Interviewer: The target is a reverse transcriptase RNase H-like domain-containing protein from Araneus ventricosus, possibly just one domain, and the binder is a 93-residue minibinder.

Target: MAKATLLYHPSVDAKLALVTDSRDFAMGGVLQEISSNGPKPLGFFPKKLSPTQCKYSTYDRELLAAYSAIQHFRHLLEARVFTLYVDHKPLIFAFKQKQGKATPRRLKQLDFISQFTTDIKCLPGKGNVVADTLSRICEIQFSSLSDLEL

Starting design: DEKRYILENFLVIVERVGNIQYVDVYHLENDRPRFLPTVVAESDSDAKVRLEQTGNELTITIRLADDLAFILRVRLLPDGRIRVTARMREIEQ

In silico complex, binder last:
Amino acid sequence: MAKATLLYHPSVDAKLALVTDSRDFAMGGVLQEISSNGPKPLGFFPKKLSPTQCKYSTYDRELLAAYSAIQHFRHLLEARVFTLYVDHKPLIFAFKQKQGKATPRRLKQLDFISQFTTDIKCLPGKGNVVADTLSRICEIQFSSLSDLEL
Amino acid sequence: DEKRYILENFLVIVERVGNIQYVDVYHLENDRPRFLPTVVAESDSDAKVRLEQTGNELTITIRLADDLAFILRVRLLPDGRIRVTARMREIEQ
Repeated sequence: MAKATLLYHPSVDAKLALVTDSRDFAMGGVLQEISSNGPKPLGFFPKKLSPTQCKYSTYDRELLAAYSAIQHFRHLLEARVFTLYVDHKPLIFAFKQKQGKATPRRLKQLDFISQFTTDIKCLPGKGNVVADTLSRICEIQFSSLSDLEL
Repeated sequence: DEKRYILENFLVIVERVGNIQYVDVYHLENDRPRFLPTVVAESDSDAKVRLEQTGNELTITIRLADDLAFILRVRLLPDGRIRVTARMREIEQ
């Protein structure tokens, strides 16, 4: 029996947001419940990219991050309205384009995401005031650590 | 293998099943656990999850690989709100 991914299930009427991001060698997602009191993180899904995935373009890594996060949170997102936030504006336009010559992988991933939501927005840029609302949940950064062992 | 850690303001439940690391975090308010997020991470490292609390801030470090960690910080703010931040950090060998 697969372990449940979240201890808290959002209310039926709650607004949901899924925020995804990728970097040169990692990707992640956070599912949030949005209320008048602000965003409430429900779960985090971090993952290292495979060597092959590290070679993807920025576009393809961001697409993979969104695809993977929806797969991970599928049981909470099915038949629900939610907003997908991505950090790559060209990806947003891909959902509005005809899919004439895209690779089979891009087509599969775009089609899958479209089955769950068409409400896809870009994260605010660096220094944006909206980042204060997201700072509790969406601050994904890379830095060097000198000692992390317990 | 499930492990539980009780810190001053937090309960953290850590379990690993295969290569999937689960971390459940609760804030203890009047000795009652209150909702906080769950982390589900694929990890190629057998390093233990690191927990550190300094005052009202809990830091949870999950090694995803030899060169990569996921760091979750949970801070209780003076007005009673909880700030949650997450980052991925490259580890130099």

How does it sit?

Designer: Binder Thr38 and Val40, on strand 4, form backbone hydrogen bonds with the target strand carrying Leu42 and Phe44. Binder Phe70, Leu72, Val84, Ala86 and Met88 cover the target's Phe44 and Pro46. Binder Glu15, Glu42 and Asp67 form salt bridges with target Lys3, Lys47 and Lys48, respectively. All structures and binding outcomes here are computed, and none has been measured.

Interviewer: Suppose T61V+R87K were present. Would this be a poorer binder?

Designer: No, it is predicted to be about as good. Binder position 61 has no steady contact either way, and the new Lys87 only grazes target Thr133. The pose shifts, and the starting design remains the parent sequence.

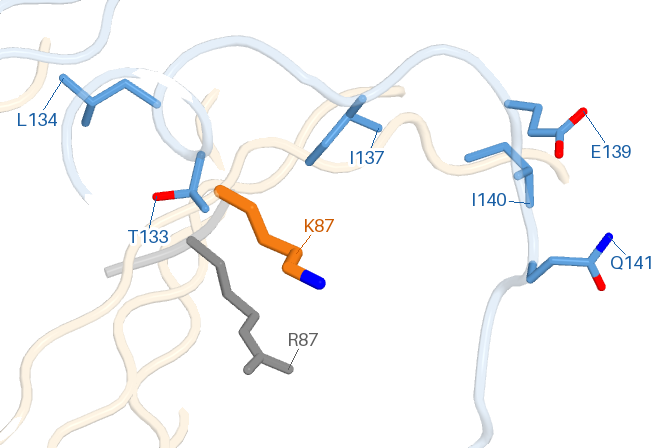
R87K near target Thr133 and Ile137, with the old side chain gray, the new one orange and target residues blue. The close-ups each come from a single predicted structure, whose polar contacts are dashed; a bond that most other predictions lack is treated as absent in the text.

Interviewer: Is binding diminished in the F35I+E42K variant?

Designer: Yes, predicted binding is greatly diminished, and the variant has no reliable pose. The swaps remove an aromatic ring that rests on target Tyr8 and reverse the charge facing target Lys47. Either could be responsible.

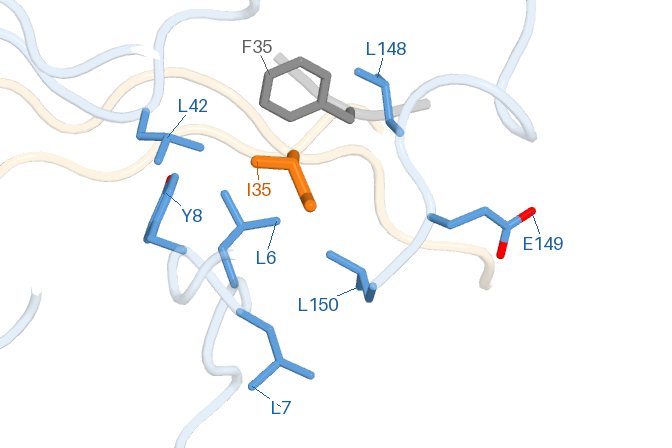
F35I with target Leu6, Leu7 and Tyr8.

Interviewer: Before I put V84I+T85R on the order sheet, does it hurt binding?

Designer: No, it is predicted to help, and this becomes the parent sequence. Binder Ile84 keeps valine's contact with target Phe44 and may fill the space better. Arg85 brushes target Ile137, where threonine brushed Glu139. The pose moves and the binder's Glu15 salt bridge disappears, so neither swap can take sole credit.

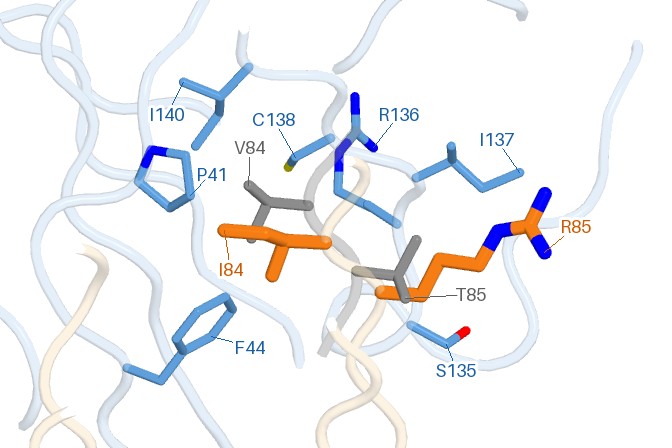
V84I+T85R with target Pro41, Phe44 and Ile137.

Interviewer: Is binding better after T38P+R81E, or not?

Designer: It's predicted to be much worse. Proline has no backbone NH to donate, and binder position 38 loses its hydrogen bond with target Leu42, plausibly weakening the strand pairing. The pose shifts, and new contacts, including Pro38 against target Tyr8 and a salt bridge from Glu81 to target Arg136, don't compensate.

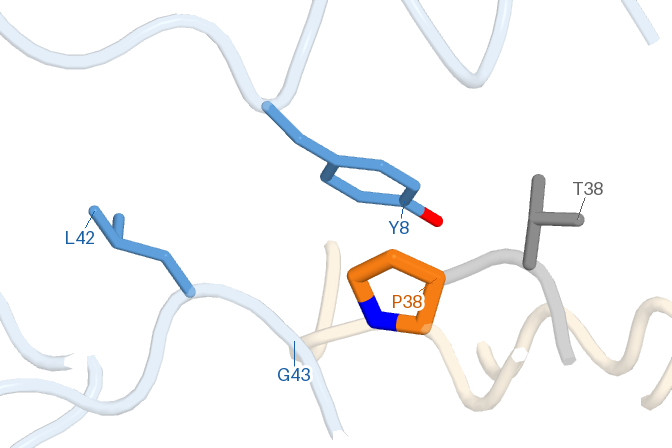
T38P with target Tyr8, Leu42 and Gly43.

Interviewer: How does binding shift, if at all, with R32Y+L36A?

Designer: It shifts sharply downward in the prediction. Binder Arg32 and Leu36 only skim target Glu149 and Phe142, and their replacements make no steady contact. The pose changes, but such faint contacts don't explain so large a drop.

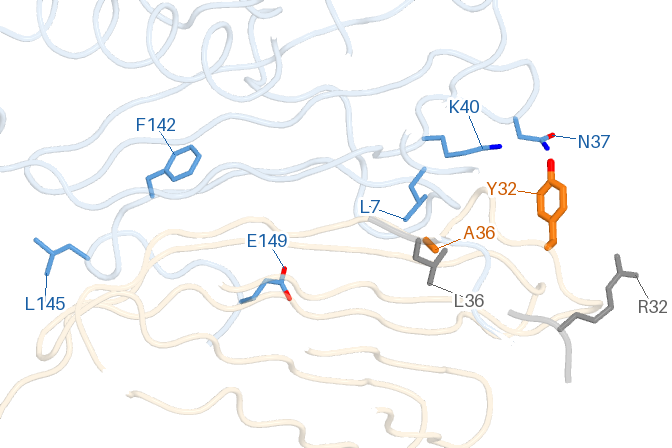
R32Y+L36A with target Phe142, Leu145 and Glu149.

Interviewer: Suppose F70L were present. Would the binder be poorer?

Designer: Yes, far poorer by prediction, with no dependable pose. Binder Phe70 lies against target Phe44 and Pro46. Leucine is also hydrophobic, so this lone swap suggests that the ring's size and flat face matter.

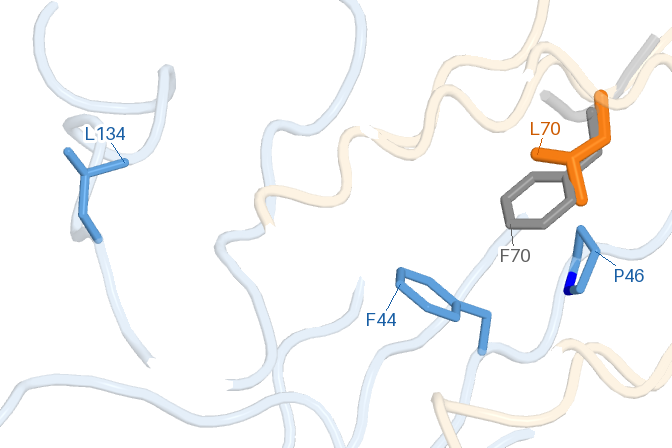
F70L with target Phe44, Pro46 and Leu134.

Interviewer: Is binding diminished in the L36M+V40F+E42L variant?

Designer: Yes, the expected loss is large. Binder Phe40 adds target Leu6 and Phe73 to valine's contact with His72, but the pose shifts, and binder Val39 and Ala41 come off target Phe44 and Pro46. Leu42 trades the salt bridge to target Lys47 for packing, and Met36 has no steady partner. Excess bulk or lost charge could be the cause.

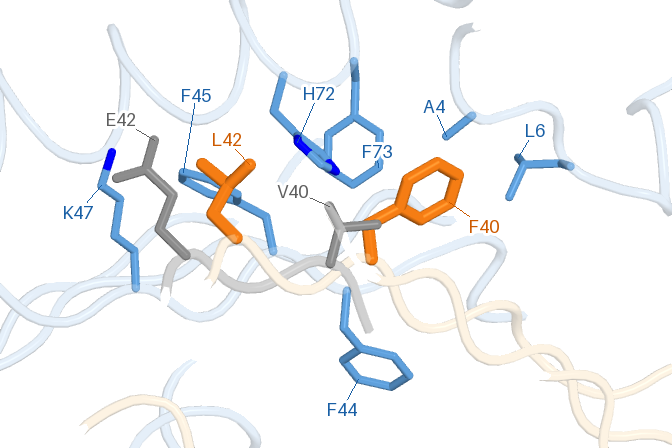
V40F+E42L with target Leu6, Lys47, His72 and Phe73.

Interviewer: If I order P37V+F70D, does binding suffer?

Designer: Yes, it is predicted to suffer badly, and no pose is trustworthy. Binder Pro37 normally meets target Pro41 and Phe44. Asp70 would put a charge against the nonpolar target Phe44 and Pro46. Given F70L, losing that ring could be enough, so this says little about Val37.

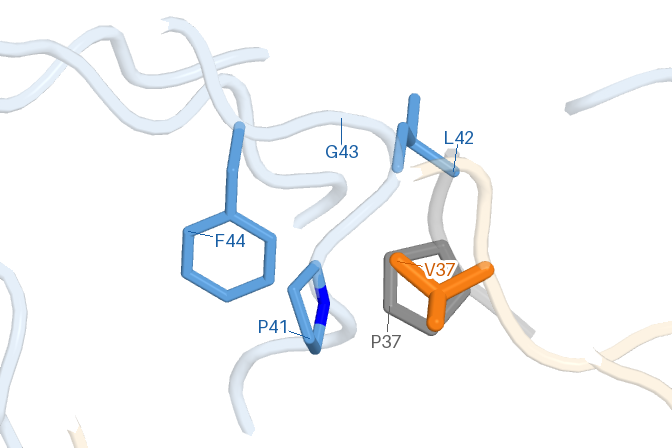
P37V laid onto the earlier design's pose, with target Pro41 and Phe44.

Interviewer: Is binding better after V40I, or not?

Designer: Better, the prediction says, making this the parent sequence. Binder Ile40 keeps its backbone bond to target Phe44 and its contact with His72, and now reaches Phe73. One extra carbon seems to suit that spot. Elsewhere, binder Asp24 gains a salt bridge with target Lys3 and Tyr26 hydrogen-bonds to the target's Leu7 backbone, while binder Pro37 leaves target Pro41.

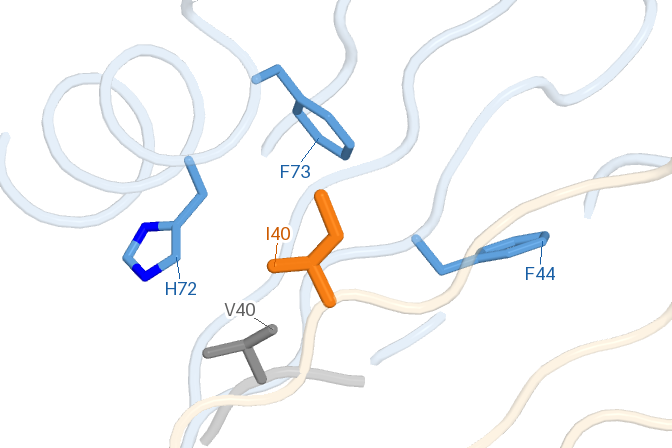
V40I with target Phe44, His72 and Phe73.

Interviewer: Could you tell me how binding shifts with I13L+I20V+I84M?

Designer: Predicted binding hardly shifts, so the parent sequence stays. Binder position 13 has no steady contact, and position 20 still just grazes target His72. In an altered pose, Met84 sits against target Pro41 instead of Phe44, suggesting room for different hydrophobic shapes.

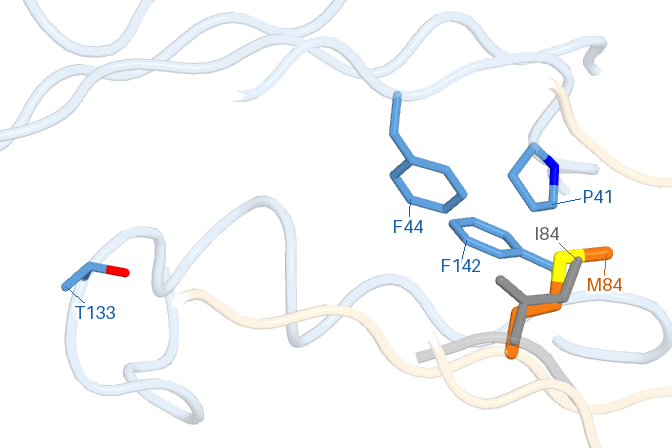
I84M with target Pro41, Phe44 and Phe142.

Interviewer: Suppose T54R+A86G were present. Would that make a poorer binder?

Designer: No, it models about as well, and the parent sequence is unchanged. Binder position 54 stays off the interface. Ala86 rests on target Phe44, whereas glycine only brushes it and target Arg136, so that methyl group appears dispensable.

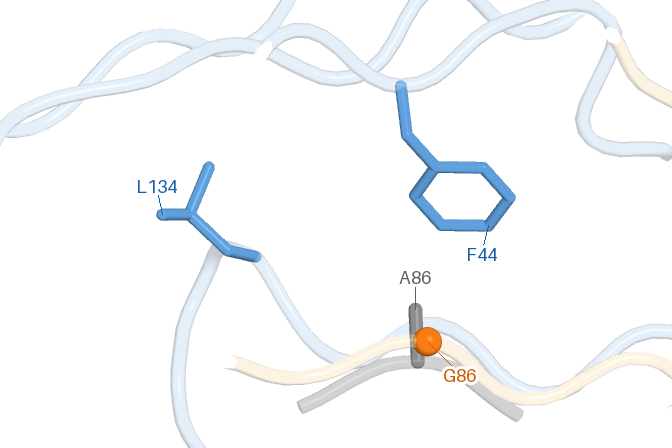
A86G with target Phe44 and Leu134, the old binder laid onto the new pose.

Interviewer: Is binding diminished in the T38I variant?

Designer: Yes, greatly, according to the prediction. Binder Ile38 keeps the backbone bonds to target Leu42 and Phe44, but the pose moves and binder Tyr26 loses its bond to target Leu7. With proline also faring poorly, threonine's small, polar side chain may matter, though the contacts don't establish why.

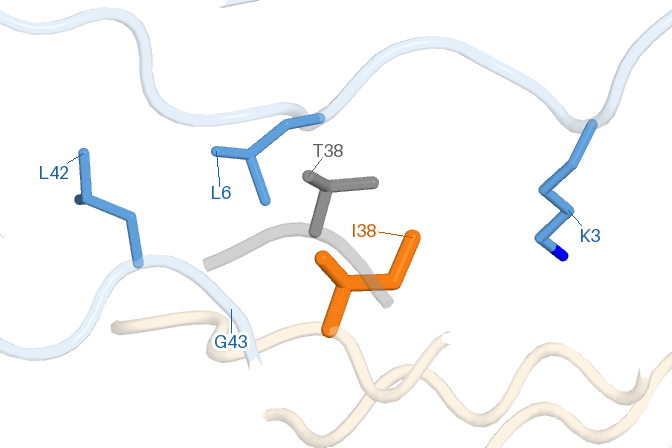
T38I with target Lys3, Leu6 and Leu42.

Interviewer: Before D24L+V39A+E90Q goes on the order sheet, does it hurt binding?

Designer: Yes, computed binding suffers heavily. Binder Leu24 cannot form the salt bridge to target Lys3, and Ala39 loses valine's contact with target Pro46. Gln90 reaches target Phe25, but the pose shifts, breaking the bonds from binder Thr38 to target Leu42 and binder Tyr26 to target Leu7. The blame can't be divided.

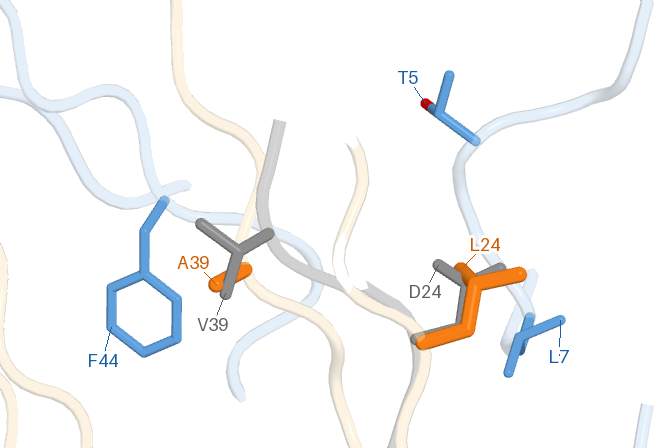
D24L+V39A with target Thr5, Leu7 and Phe44, the old binder laid onto the new pose.

Interviewer: Is binding better after E2R+P37V+E90R, or not?

Designer: Better, yes, as modelled, and this becomes the parent sequence. Binder Arg2 and Arg90 lie against target Ala4 and Phe25, where the glutamates had no steady contact; arginine's long chain can pack on nonpolar surfaces. Val37 keeps proline's contact with target Phe44. No swap is isolated, but valine looks tolerated, pointing to Asp70 in the earlier pair.

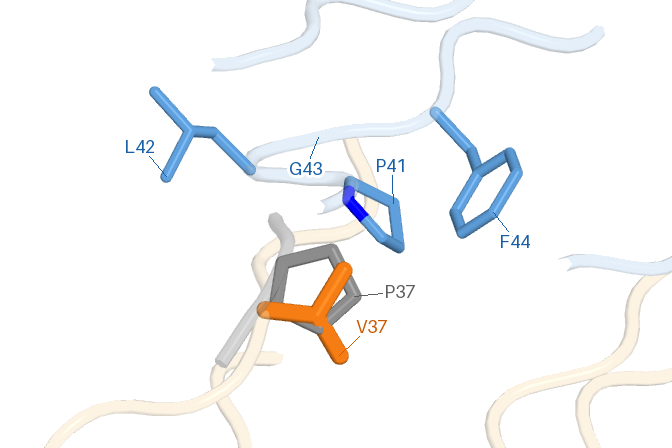
P37V with target Pro41, Leu42 and Phe44.

Interviewer: And how does binding shift with V37L+M88W?

Designer: It is predicted to stay about level, so the swaps aren't kept. Binder Trp88 retains methionine's contacts with target Ala26 and Pro46, loses Leu134, and adds Arg23, Phe25 and Met27. However, the pose moves, Leu37 only skims target Phe44, and binder Arg81 and Arg83 leave target Ser143 and Gln141. Gains and losses may cancel.

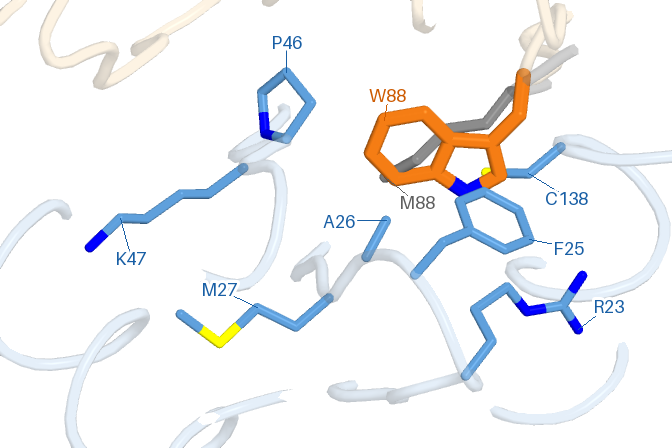
M88W with target Arg23, Phe25, Ala26, Met27 and Pro46.

Interviewer: Which design is best overall?

Designer: The one carrying E2R+P37V+V40I+V84I+T85R+E90R. It is predicted to bind far better than the start, with a confidently modelled interface.

Final design: DRKRYILENFLVIVERVGNIQYVDVYHLENDRPRFLVTVIAESDSDAKVRLEQTGNELTITIRLADDLAFILRVRLLPDGRIRIRARMRRIEQ

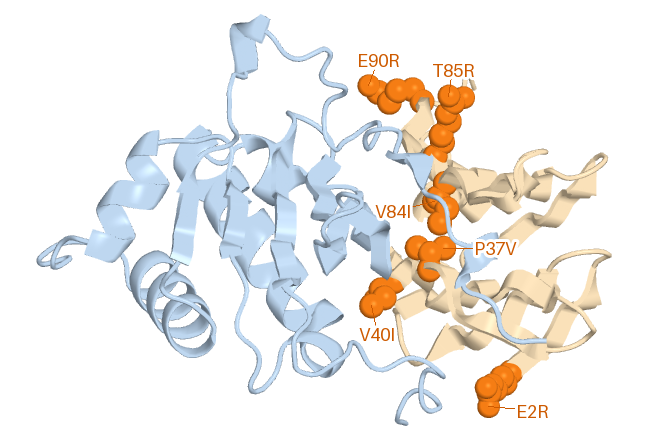
The final complex, with the target pale blue, the binder pale orange and side chains that differ from the start as orange spheres.

Interviewer: What does this target want from a binder?

Designer: The predictions favor backbone pairing from binder positions 38 and 40 to the target's Leu42 and Phe44, with hydrophobic cover over its Phe44 and Pro46. Single swaps give the firmest guidance: phenylalanine at binder position 70, threonine at 38, and isoleucine at 40 to reach target His72 and Phe73.

Less certainly, they favor binder Phe35 and Val39, medium hydrophobic side chains at 37 and 84, acids at 24 and 42 facing target Lys3 and Lys47, and arginines at 2, 85 and 90. Binder positions 86 and 88 seem more forgiving.

They argue against shrinking or charging binder position 70, putting proline or isoleucine at 38, and giving up those acids. New contacts are not enough, since several variants add them while the pose shifts and predicted binding falls.